The target is tRNA-(ms[2]io[6]A)-hydroxylase from Povalibacter sp.

Target sequence: MNAVAAVAEDRSVLLAATPARWFEVARERWGELLVDHASCEKKAASTALSLIFTYPEDFALTDRLSRLAREELRHFEHVQKCMRELGVPFARLKPSRYAEGLRKTVRANEPQRLLDLLLCGALIEARSCERFEGLVPVLPDPIAGFYAGLAQSEARHRSLYLRLAEQRTGGEDWQARLLVLAEVEAELATSPDPQFRFHSGEPAF

Starting minibinder: MKTVDEEIEDLVREFRENPDKREETMDSIARLLRNNPDSFDELFDALDEFDSGSPDFVALMDAILDNVDRIR

Nothing here was measured experimentally: all structures and effects on binding are computational predictions.

Q: The first round mutates the binder with D62L and N67Y, both in helix 4. D62 forms a salt bridge with target R74, while N67 has no steady contact. What happens?

A: The variant is expected to be a stronger binder and becomes the parent, the design that subsequent mutations build on. L62 rests against target L73, and Y67 makes no steady contact. Nonpolar contact may be worth more here than the salt bridge, though neither mutation is tested alone.

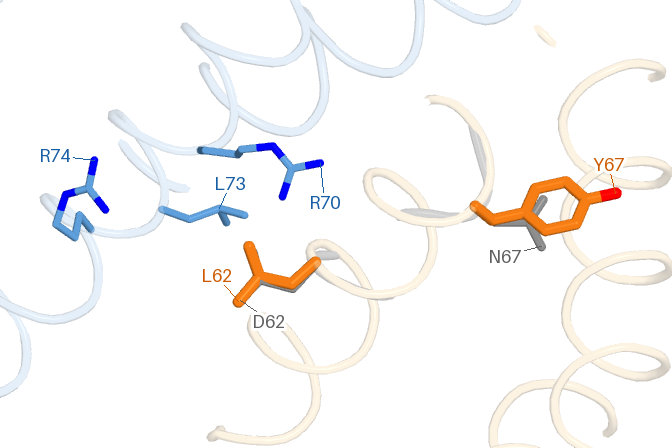
D62L and N67Y with target R70, L73 and R74, showing old side chains in gray, new ones in orange and target residues in blue. Each close-up shows one of several predicted models, with close polar atoms joined by dashes; the text goes by what most predictions agree on, which may be fewer bonds.

Q: Binder D69, in helix 4, hydrogen-bonds to target S66 and pairs with R70. How does D69M fare?

A: It is predicted to be deleterious and is dropped. M69 reaches target I52, T62 and S66, but the polar links go, and binder I64 and L65 lose contacts. In this parent, the losses may outweigh the gains.

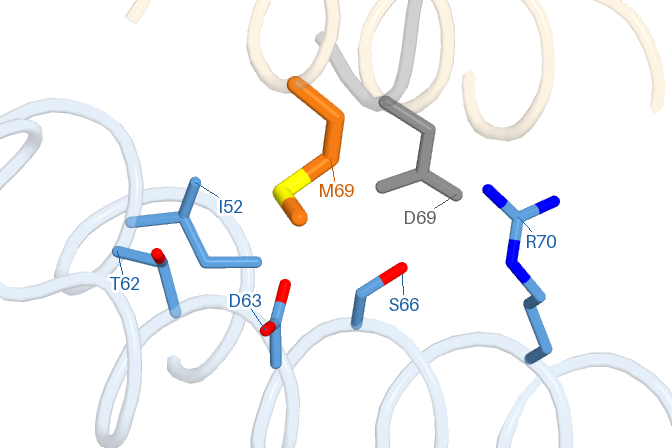
D69M with target I52, T62, S66 and R70.

Q: In binder helix 3, F40 lies against target L49, S50 and F53, while F44 grazes S46 and L49. What do F40M and F44M do together?

A: A weaker binder is expected, so the parent stays. M44 meets target S46, but M40 keeps only S50. Reduced cover of L49 and F53 is a plausible cause.

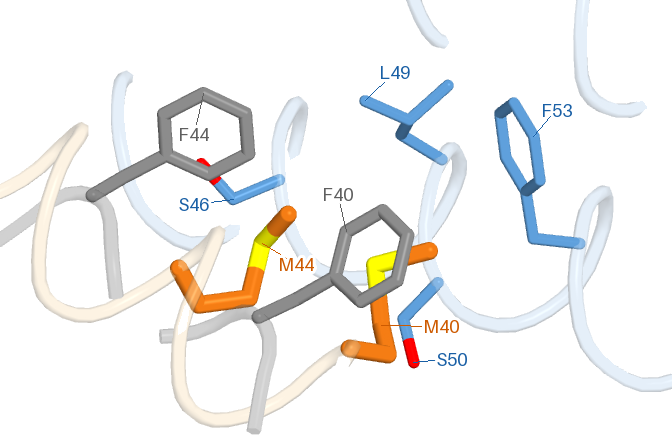
F40M and F44M with target S46, L49, S50 and F53.

Q: What about F40M alone, replacing the ring that touches target L49, S50 and F53?

A: This too is predicted to be deleterious and is discarded. M40 retains those partners, so the contacts do not explain the result.

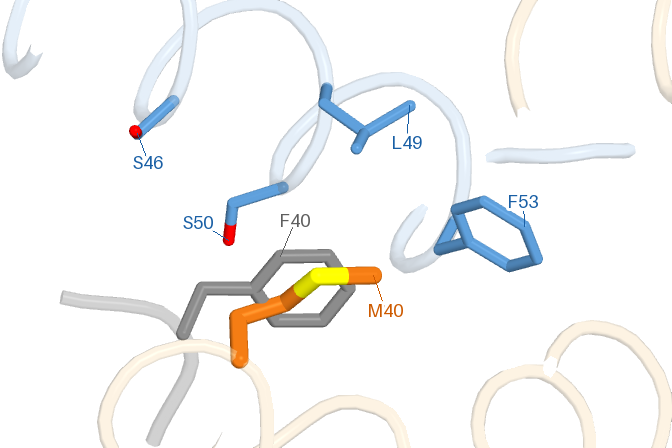
F40M with target L49, S50 and F53.

Q: Binder I8, in helix 1, has no steady target contact, and S54, in the loop before helix 4, brushes target Q80. What follows from I8F and S54G?

A: The pair is predicted to be beneficial and joins the parent. F8 makes no steady contact, and G54 only skims target F76 and Q80. Glycine might ease the turn, or phenylalanine might settle the fold, but their effects cannot be separated.

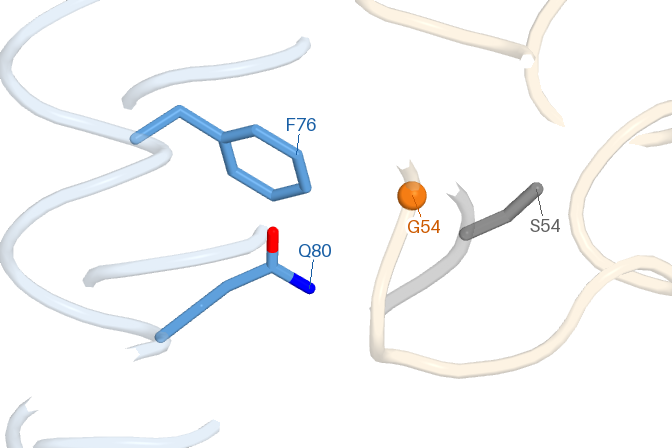
S54G with target F76 and Q80.

Q: Along binder helix 4, M61 touches target A45, L49 and L73, and V68 touches F53. How do M61E and V68A compare with the parent?

A: They give what is expected to be a weaker binder and are left behind. E61 hydrogen-bonds to target S46 and keeps L73 but loses A45 and L49, while A68 still meets F53. A carboxylate probably suits this largely nonpolar patch poorly, although the smaller alanine may contribute.

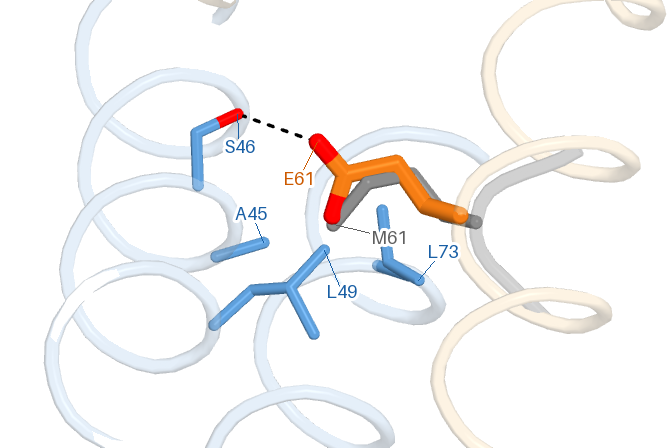
M61E with target A45, S46, L49 and L73.

Q: Binder V58, early in helix 4, contacts target F76 and E77, while V68 contacts F53. What is the effect of V58I with V68K?

A: The prediction is strongly deleterious, and the parent stands. I58 keeps the same partners, whereas K68 moves from target F53 to I52. Binder R34 also loses F53. Putting a charge beside these hydrophobic residues is the likelier problem.

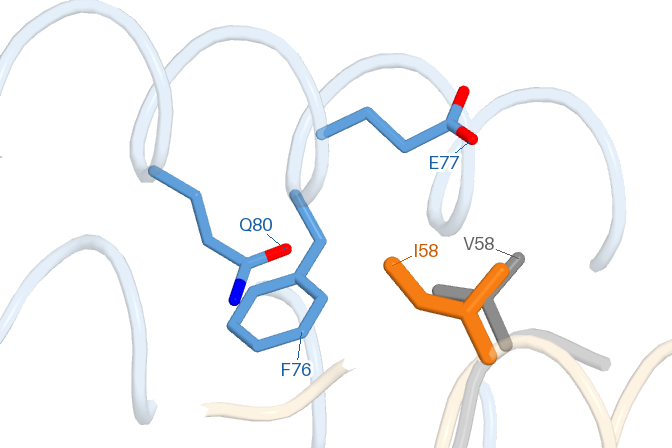
V58I with target F76, E77 and Q80.

Q: The parent now carries I8F and S54G, with F40 still against target L49, S50 and F53. What does F40M do here?

A: It is predicted to be neutral and is not adopted. M40 holds the same partners. Its effect may depend on the surrounding sequence, or the earlier difference may reflect uncertainty in the predictions.

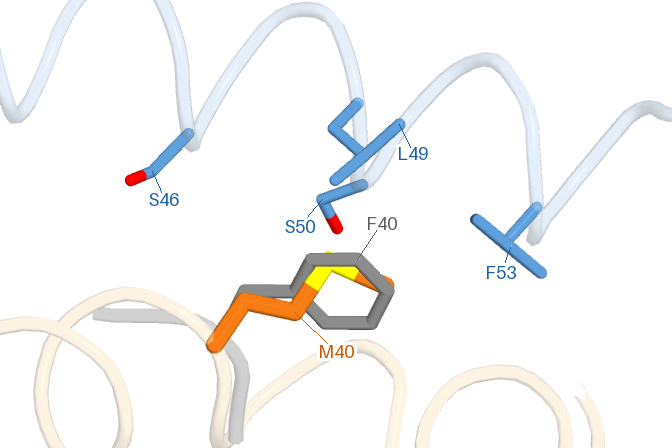
F40M with target S46, L49, S50 and F53.

Q: Binder L62 touches target L73. The terminal R72 lies against target F59, hydrogen-bonds to T62 and forms a salt bridge with D63. How do L62I and R72Q fare?

A: Together they are predicted to be neutral, leaving the parent unchanged. I62 keeps target L73, and Q72 keeps F59 and the hydrogen bond. The lost salt bridge therefore seems dispensable.

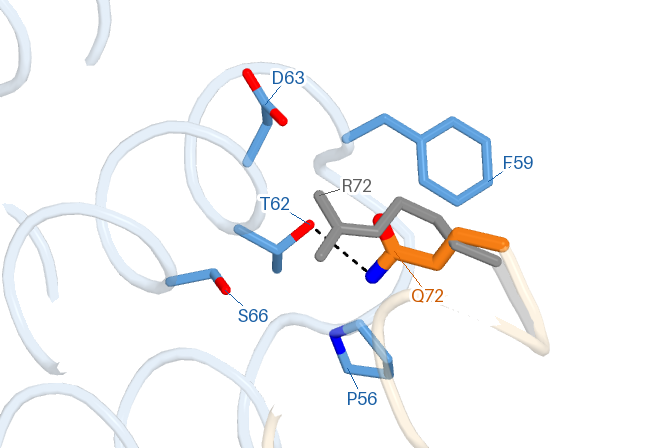
R72Q with target F59, T62 and D63.

Q: This round combines M61N and R72H. M61 covers target A45, L49 and L73, while R72 engages F59, T62 and D63. What results?

A: The design is expected to be a weaker binder and is set aside. N61 loses target A45, and H72 retains only F59. Either the short polar side chain at 61 or the missing hydrogen bond to T62 could be responsible.

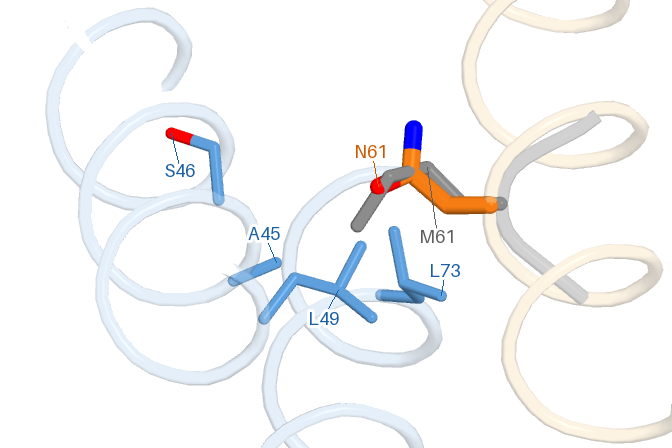
M61N with target A45, L49 and L73.

Q: Binder L33, in helix 2, touches target F53. L65, in helix 4, sits against L49, S66, A69 and R70. What comes of L33Y and L65E?

A: A much weaker binder is expected, and neither mutation is kept. The complex cannot be modelled reliably, so the new contacts are unknown. Burying glutamate beside target L49 and A69 could be costly, as could crowding F53 with tyrosine.

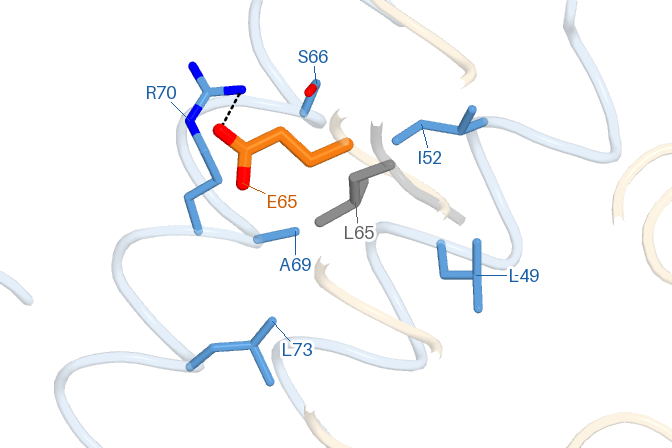
L65E with target L49, S66, A69 and R70.

Q: What happens when V58L alone replaces the binder valine beside target F76 and E77?

A: The change is predicted to be neutral, and valine stays. L58 keeps target E77 and exchanges F76 for L73, suggesting that one nonpolar contact can substitute for another here.

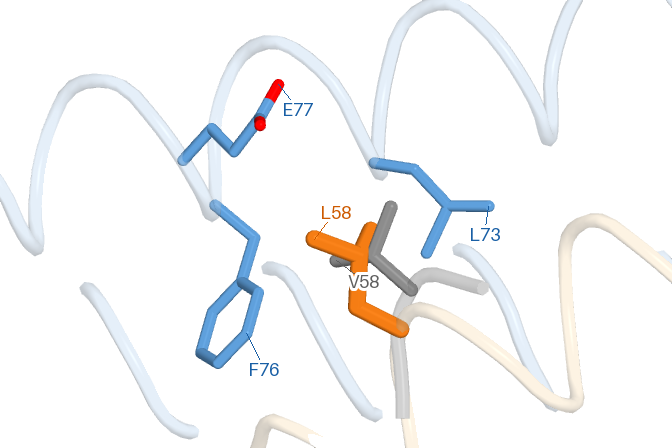
V58L with target L73, F76 and E77.

Q: Binder F40 touches target L49, S50 and F53, and M61 touches A45, L49 and L73. How does F40Y with M61L perform?

A: The combination is predicted to be highly deleterious and is rejected. Both new residues lose target L49, and the links from binder P37 to target S50 and from binder D38 to target R113 disappear. Even similar side chains may fit poorly around L49, though the blame cannot be assigned to either mutation.

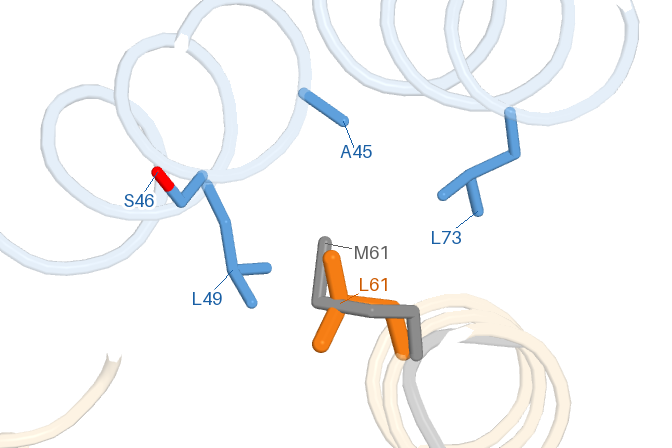
M61L with target A45, L49 and L73.

Q: What does M61K do by itself, where methionine meets target A45, L49 and L73?

A: This variant is expected to be a far weaker binder, so M61 remains. No dependable binding arrangement emerges. Lysine resembles methionine in length, but would probably bury a charge among nonpolar side chains.

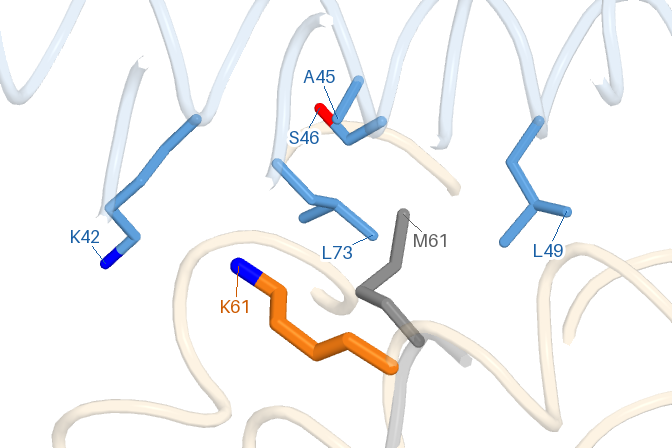
M61K laid onto the parent's pose, with target A45, L49 and L73.

Q: Binder P37, in the loop before helix 3, touches target T54 and makes a backbone hydrogen bond to S50. I64, in helix 4, contacts L49 and F53. What about P37V with I64R?

A: Their joint effect is predicted to be severely deleterious, and both are discarded. The binder's placement is too uncertain to read contacts. Arginine may disrupt the hydrophobic patch, and removing proline may loosen the loop.

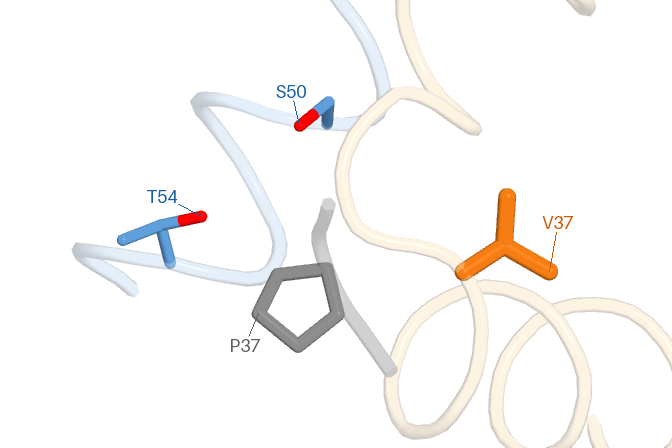
P37V laid onto the parent's pose, with target S50 and T54.

Q: D69 still bonds to target S66 and R70. How does D69M fare in the parent carrying I8F and S54G?

A: Here it is predicted to be beneficial and is carried forward. M69 again meets target I52, T62 and S66. This time binder I64 keeps target F53, and binder R34 gains a hydrogen bond to that residue's backbone. Since methionine's partners match those of the second round, the reversal may come from how the rest of the binder settles, or from prediction uncertainty.

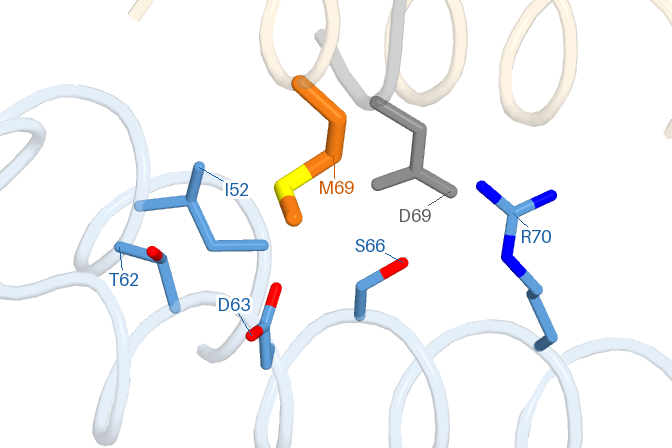
D69M with target I52, T62, S66 and R70.

Q: Binder I29, in helix 2, has no steady target contact, while F40 meets target L49, S50 and F53. What do I29T and F40M bring?

A: The result is expected to be a weaker binder, and the parent is retained. M40 loses target L49, while T29 makes no steady contact. The lost contact may matter, or threonine may disturb the binder's fold.

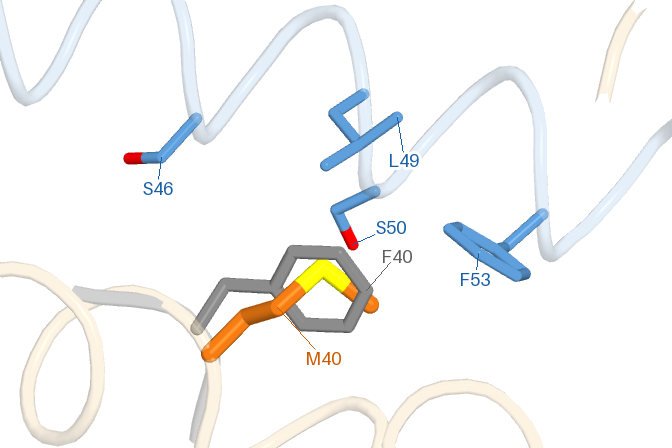
F40M with target L49, S50 and F53.

The best design overall carries I8F, S54G, D62L, N67Y and D69M, and is expected to be a much stronger binder than the start.

Final sequence: MKTVDEEFEDLVREFRENPDKREETMDSIARLLRNNPDSFDELFDALDEFDSGGPDFVALMLAILDYVMRIR

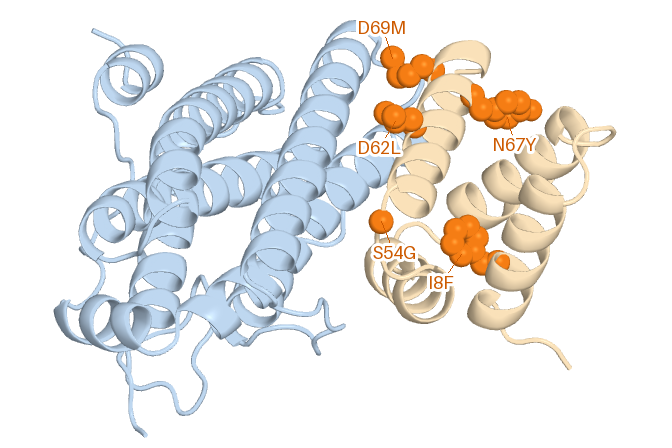
The final complex, with the target pale blue, the binder pale orange and side chains that differ from the start as orange spheres.

The predictions favor nonpolar cover of target L49, F53 and L73. Binder F40, M61, I64, L65 and V68 carry this central interface, with methionine preferred at 61 and phenylalanine the safest choice at 40. Leucine or isoleucine suits 62, and valine or leucine suits 58. Methionine at 69 extends the contact to target I52, though its predicted benefit depends on the parent.

Around the edge, binder D38, D48, E49 and D66 pair with target R113, K42, R92 and R70, respectively, but their importance is untested. Position 72 appears to accept arginine or glutamine, both of which hydrogen-bond to target T62. Above all, the predictions argue against charge at binder positions 61, 64, 65 and 68, although only at 61 is it tested alone.